Our target is a YHS domain-containing protein from Verrucomicrobiota.

Target sequence: MKLVSSLIASLVFALGAHAAEQTICPIMVDCEIDEEEIVEFEGIEIYMCCGSCVTAWEKNPIYYLKVGIDLGLIPQFEKPGDDLQKKLDEVELLEQRFCPLRPENVVSPESPFVDYKGKRIYFYRDRDIDRRWIGDPEGAFQTAREEGLLPQFD

Starting binder: GPLTEEEYERYKRKFPRLFEVIEEMQESSEGSRSRDELKAFRQQLHKFRKELGKDEELRREVFELIERLAEGYISKEDAELIFDTIFP

Folding the sequences together gives this model.
Amino acid sequence: MKLVSSLIASLVFALGAHAAEQTICPIMVDCEIDEEEIVEFEGIEIYMCCGSCVTAWEKNPIYYLKVGIDLGLIPQFEKPGDDLQKKLDEVELLEQRFCPLRPENVVSPESPFVDYKGKRIYFYRDRDIDRRWIGDPEGAFQTAREEGLLPQFD
Amino acid sequence: GPLTEEEYERYKRKFPRLFEVIEEMQESSEGSRSRDELKAFRQQLHKFRKELGKDEELRREVFELIERLAEGYISKEDAELIFDTIFP
Repeated sequence: MKLVSSLIASLVFALGAHAAEQTICPIMVDCEIDEEEIVEFEGIEIYMCCGSCVTAWEKNPIYYLKVGIDLGLIPQFEKPGDDLQKKLDEVELLEQRFCPLRPENVVSPESPFVDYKGKRIYFYRDRDIDRRWIGDPEGAFQTAREEGLLPQFD
Repeated sequence: GPLTEEEYERYKRKFPRLFEVIEEMQESSEGSRSRDELKAFRQQLHKFRKELGKDEELRREVFELIERLAEGYISKEDAELIFDTIFP
């Protein structure tokens, strides 16, 4: 009885550990994960690629979780349970997915923003606004629209 | 100030992956790069960032190097792409 129960528990744990592995950061989606850059959600580890992604996650974890699931980048949450799914259903996503100046960086309602042409445009970092956007807002705007990065203006 | 030719070659030997990317970027048409090309450059720069790890002295040296490259060898736009990828 004890040997069979112990063997079954070990097999289930090992199979769960190998069933799905994260490879790409769910916030900076062109970057491989770094095993030292870890957040947790409901006791399950999620890996990032850098400290700035950990900082972003911590401002709105369930938002980035929903986006990461939608992008297929967090396989350990591919099938959330009923309670988590209820919470995910309550998250209202921005129309904008990515920063217009860093097109692989996911933004959230807590991200830095400008108000431009009657709508908000979100950026990954404050310095995207201070160093790049402010020098030529209309040029950056038109480039980002041409790339499909600002669907709230379509 | 901008790098001398001797300094450029010294840094190229010290940071070969960075300079491989820089020289590939210089060979491409800056105004006509596709999203896929830019993504490939960023992915190679992420590899370089991981090679630097958390060595703060090396990271500071690379930060200053890119500033100096922007004074004579690469455009401001390319320097910003490199900065944003290595120091996210």

Every structure and every effect on binding here comes from a prediction model, so treat them as presumably reasonable guesses, not measurements.

## Round 1: Glu80

We begin in the binder's fifth helix, with tyrosine in place of Glu80. The glutamate only grazes the target's Arg131 and Arg132.

This mutation is expected to help. Tyrosine lies against both arginines and hydrogen bonds to the backbone of Arg131. An aromatic ring is a good partner for arginine's flat, charged tip, and it probably offers a surface that the glutamate could not. Tyr80 joins the parent sequence, our best design so far.

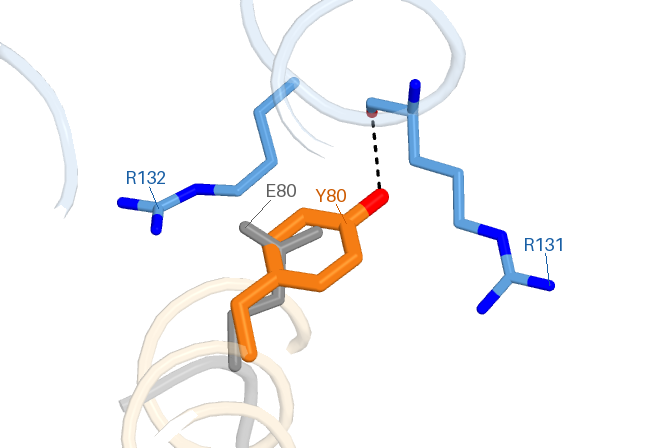
Tyrosine (orange) in place of the binder's Glu80 (gray), with the target's Arg131 and Arg132 (blue). Each close-up shows one of several predicted models, with close polar atoms joined by dashes; only those that persist from model to model count as bonds in the text.

## Round 2: Phe83

One turn along the helix, we try glutamate in place of Phe83, which makes only glancing contact with the target's Arg127.

The change is expected to help, and we keep it. Glu83 forms a salt bridge with the target's Arg131, so the likely gain comes from putting a negative charge beside a cluster of arginines. Elsewhere, the binder's Gln43 picks up a hydrogen bond to the backbone of the target's Asp30, and the binder's Lys54 pairs with the target's Asp34.

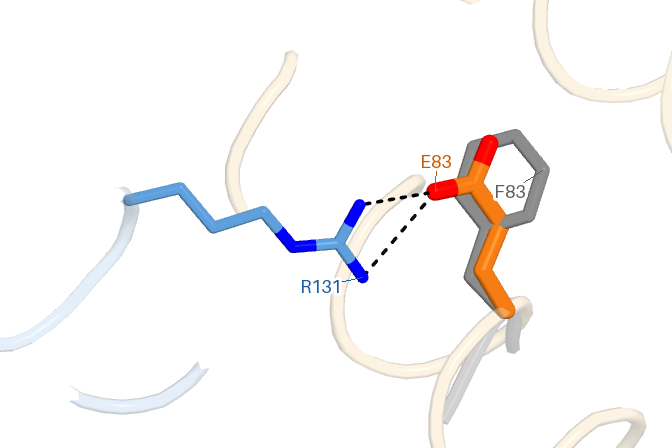
Glutamate in place of the binder's Phe83, with the target's Arg131.

## Round 3: Arg42, Glu83 and Asp84

Now take three mutations together: tyrosine in place of Arg42, aspartate in place of Glu83, and threonine in place of Asp84. Arg42, in the third helix, forms salt bridges with the target's Asp30 and Glu104 and rests on its Pro103. Glu83 pairs with Arg131, while Asp84 pairs with four target arginines, at 102, 127, 131 and 132.

The combination is expected to hurt badly, so the parent sequence stands. Tyr42 just leans on Arg102. Asp83 still makes salt bridges, to Arg127 and Arg131, and Thr84 hydrogen bonds to Arg102 and packs against Arg127. Losing the charges at 42 and 84 is a plausible cause, but we cannot assign the damage to any one mutation.

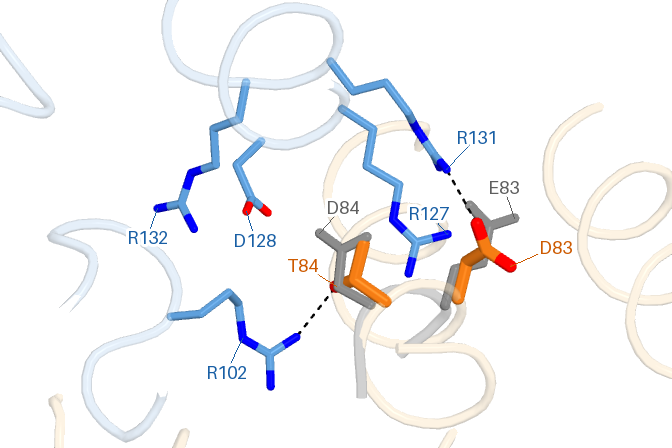
Threonine in place of the binder's Asp84 and aspartate in place of its Glu83, with the target's Arg102, Arg127, Asp128, Arg131 and Arg132.

## Round 4: Lys50

Consider arginine in place of Lys50, a third-helix residue that hydrogen bonds to the backbone of the target's Glu32.

We expect this to make little difference, and the lysine stays. Arginine only brushes Glu32, which suggests that the hydrogen bond is dispensable when the positive charge remains near this acidic loop.

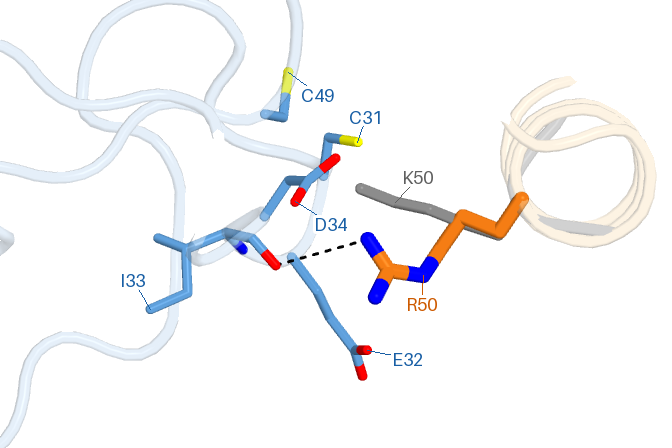
Arginine in place of the binder's Lys50, with the target's Cys31, Glu32, Ile33, Asp34 and Cys49.

## Round 5: Pro88

At the binder's C-terminus, we put tyrosine in place of Pro88. The proline nestles against the target's Met28 and Cys50, and its backbone hydrogen bonds to the target's Ser52, Arg102 and Arg125.

Tyrosine is expected to hurt severely, and we drop it. The model no longer places the binder with confidence, so we have no new contacts to read. Perhaps proline's compact ring fits the space and holds the backbone in position, where tyrosine is too bulky.

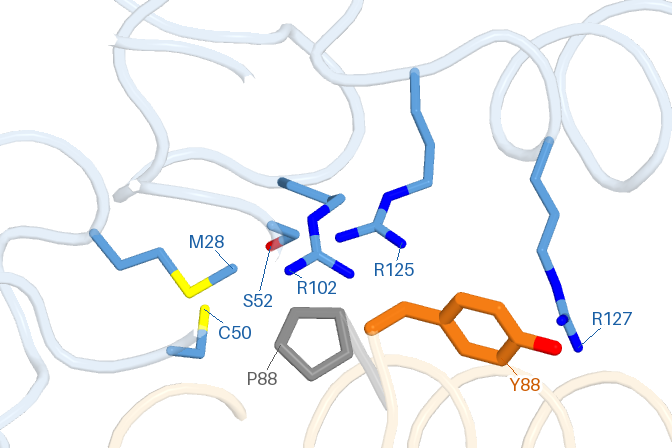
Tyrosine in place of the binder's Pro88, with the target's Met28, Cys50, Ser52, Arg102, Arg125 and Arg127.

## Round 6: Arg17

In the second helix, we try glutamate in place of Arg17, which has no lasting contact with the target.

Predicted binding is essentially unchanged, and the parent sequence keeps its arginine. The glutamate does not engage the target either, which probably explains why reversing the charge is tolerated.

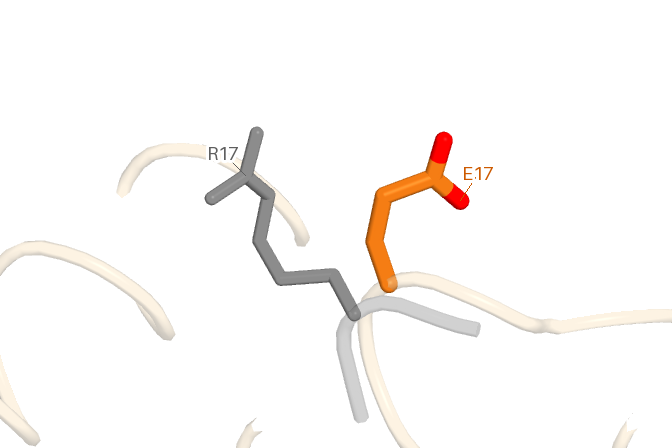
Glutamate in place of the binder's Arg17, with no target residue near enough to be drawn.

## Round 7: Asp84

Here we have glutamate in place of Asp84. Besides its four salt bridges, the aspartate packs against the target's Arg102 and hydrogen bonds to it through the backbone, all while sitting near the like charge of the target's Asp128.

Even this conservative mutation is expected to hurt, so we set it aside. Glu84 keeps the packing and the backbone bond and remains close to Asp128, but only the salt bridge to Arg132 survives. One extra carbon seems to carry the charge away from the spot where the arginines converge.

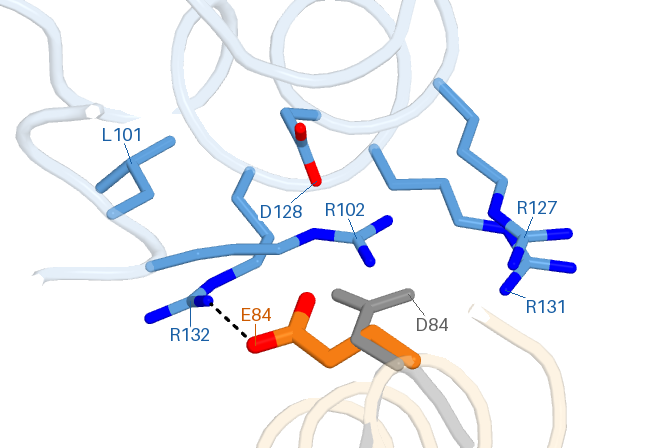
Glutamate in place of the binder's Asp84, with the target's Leu101, Arg102, Arg127, Asp128, Arg131 and Arg132.

## Round 8: Asp84

What about lysine in place of Asp84, the partner of those four target arginines?

This one is expected to hurt a great deal, and Asp84 stays. Lysine packs against Arg102 and finds a hydrogen bond to the backbone of the target's Leu101, but all four salt bridges are gone, and the binder's Tyr80 comes off Arg131. The cluster most likely repels the positive charge.

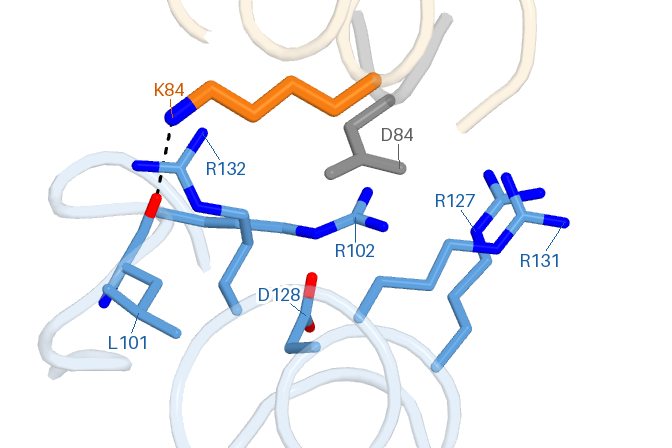
Lysine in place of the binder's Asp84, with the target's Leu101, Arg102, Arg127, Asp128, Arg131 and Arg132.

## Round 9: Lys50

Back in the third helix, we put aspartate in place of Lys50, the residue bonded to the backbone of the target's Glu32.

We expect it to hurt heavily, and we leave it behind. Asp50 holds no stable contact. The binder's Arg49 also loses its hydrogen bond to the target's Cys49, and the binder's His46 leaves the target's Met28. Since arginine is tolerated here, the likely trouble is a negative charge facing an already acidic loop.

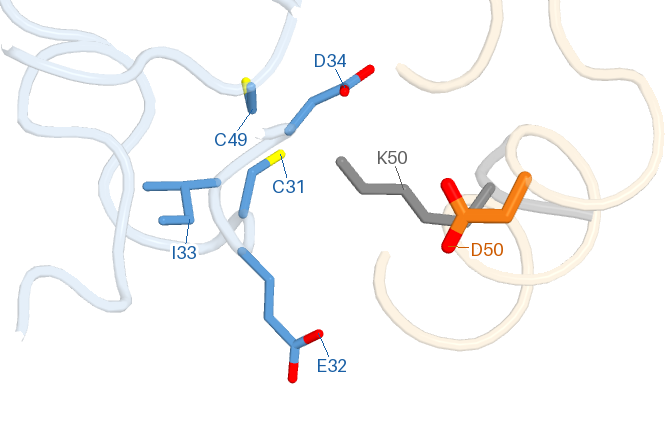
Aspartate in place of the binder's Lys50, with the target's Cys31, Glu32, Ile33, Asp34 and Cys49.

## Round 10: Asp84

Next comes alanine in place of Asp84, trimming away the group that pairs with the target's arginines.

Alanine is expected to hurt and is not kept. It preserves the packing and backbone bond with Arg102 but can form no salt bridges. Compare the single mutations here: moving or removing the charge costs something, and reversing it costs more. The site appears to need both the charge and the short reach of aspartate.

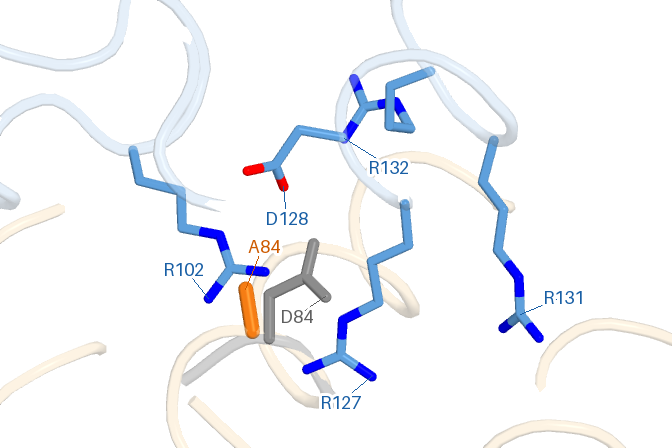
Alanine in place of the binder's Asp84, with the target's Arg102, Arg127, Asp128, Arg131 and Arg132.

## Round 11: Arg35, Leu38 and Lys50

Three mutations arrive in the third helix: proline in place of Arg35, lysine in place of Leu38, and arginine in place of Lys50. Arg35 meets the target's Glu147 through packing, a salt bridge and a bond to its backbone. Leu38 has no consistent contact, and Lys50 bonds to the backbone of the target's Glu32.

Together they are expected to help, and all three enter the parent sequence. Pro35 still rests on Glu147, Lys38 takes over the salt bridge, and Arg50 hydrogen bonds to the backbone of the target's Ile33. The binder's Lys54 also gains a salt bridge with the target's Glu36. Arg50 alone made little difference, so the other two may contribute, but none can claim the credit individually.

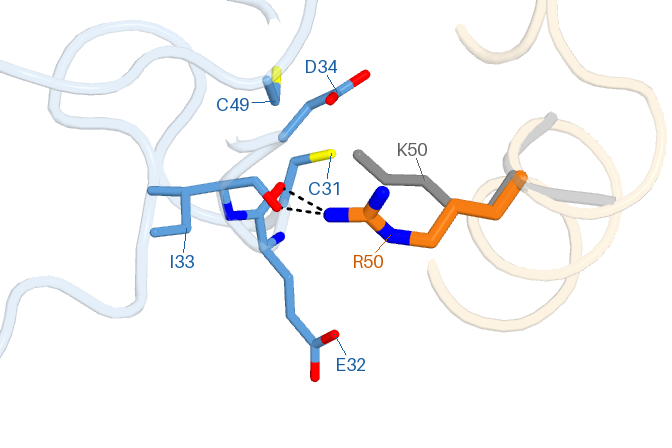
Arginine in place of the binder's Lys50, with the target's Cys31, Glu32, Ile33, Asp34 and Cys49.

## Round 12: Arg49

Now we try lysine in place of Arg49, a third-helix residue that hydrogen bonds to the backbone of the target's Cys49.

Although the charge is preserved, the mutation is expected to hurt badly, and we retain arginine. Lysine merely skims the target's Met28, Cys31, Cys49 and Cys50. Arginine's longer reach and broad hydrogen-bonding tip are probably what let it engage that backbone.

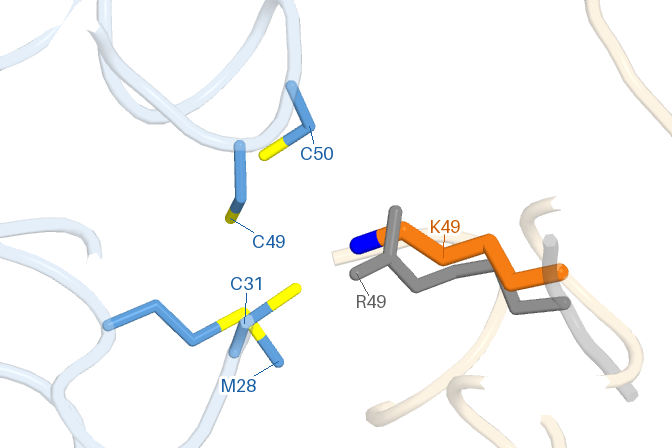
Lysine in place of the binder's Arg49, with the target's Met28, Cys31, Cys49 and Cys50.

## Round 13: Lys54

In the loop after that helix, we put glutamate in place of Lys54, which forms salt bridges with the target's Asp34, Glu36 and Glu37.

The reversal is expected to hurt, so Lys54 remains. Glutamate settles on nothing, presumably repelled by the three acids. Farther away, the binder's Asp84 loses its salt bridges to the target's Arg127 and Arg131.

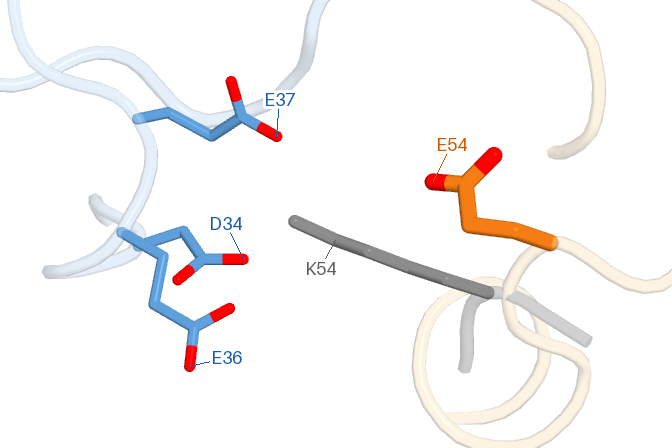
Glutamate in place of the binder's Lys54, with the target's Asp34, Glu36 and Glu37.

## Round 14: Arg42, Lys54 and Phe87

This round combines glutamate in place of Arg42, glycine in place of Lys54, and isoleucine in place of Phe87. Arg42 pairs with the target's Asp30 and Glu104, and Lys54 with the three acids we just met. Phe87, in the binder's tail, hydrogen bonds through its backbone to the target's Arg127.

The set is expected to hurt severely and is discarded. No reliable binding arrangement emerges. Reversing one positive charge and removing another could well undo the hold on the target's acids, though we cannot separate the three effects.

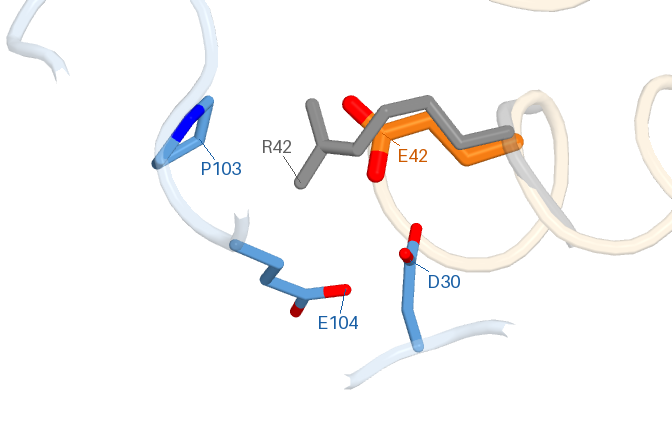
Glutamate in place of the binder's Arg42, laid onto the parent sequence's pose, with the target's Asp30, Pro103 and Glu104.

## Round 15: Tyr80

We turn to aspartate in place of Tyr80, whose ring lies against the target's Arg131 and Arg132.

Aspartate is expected to hurt greatly, and the tyrosine stays. Asp80 packs only against Arg132. The binder's Glu67 gains a salt bridge to Arg131, but its Glu77 loses one to Arg132, and its Asp84 loses those to Arg127 and Arg131. Both acids tried at 80 fare worse than tyrosine, which suggests that this position needs a broad packing surface more than a charge.

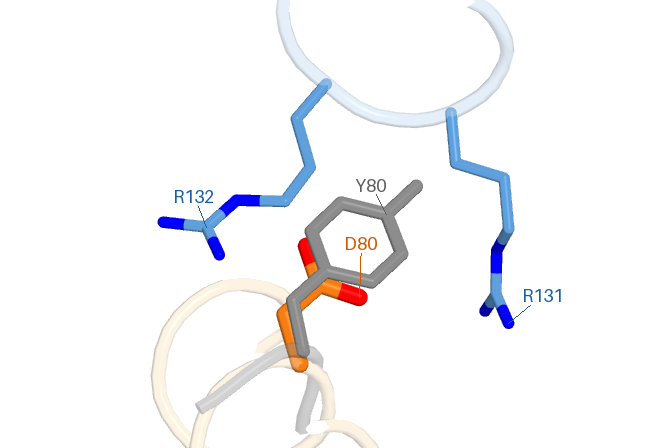
Aspartate in place of the binder's Tyr80, with the target's Arg131 and Arg132.

## What the predictions favor

The best design is the parent sequence from round 11, carrying Pro35, Lys38, Arg50, Tyr80 and Glu83. It is predicted to bind far better than the starting binder, with a confidently modelled interface.

Final binder: GPLTEEEYERYKRKFPRLFEVIEEMQESSEGSRSPDEKKAFRQQLHKFRRELGKDEELRREVFELIERLAEGYISKEDAYLIEDTIFP

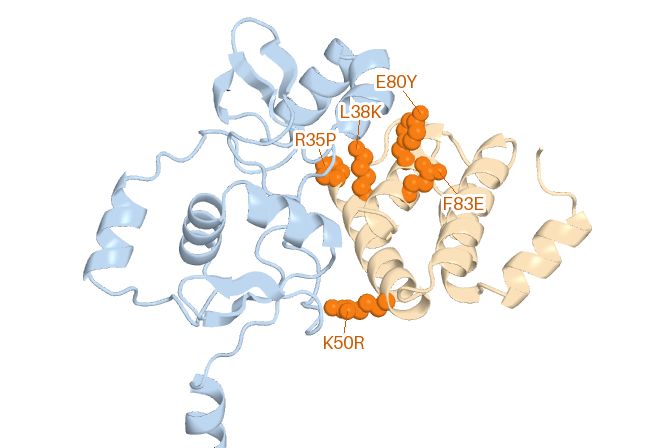
The whole final complex, with the target in pale blue, the binder in pale orange, and side chains that differ from the start as orange spheres.

The predictions favor a binder with two oppositely charged patches. Facing the target's acids, they favor positive side chains: lysine or arginine at binder position 50, lysine at 54, and probably Lys38 and Arg42, which were changed only alongside other residues. Position 49 calls for arginine in particular, to reach the target's backbone.

Facing the target's arginines, they favor aspartate at binder position 84, glutamate at 83 and a tyrosine ring at 80, with a compact proline at 88 against the target's Met28 and Cys50.

The things to avoid are acids at 50, 54 or 80, a positive charge at 84, and a bulky ring at 88. And be wary of swaps that look conservative, because at 49 and 84 the right charge on a different side chain is predicted to weaken binding.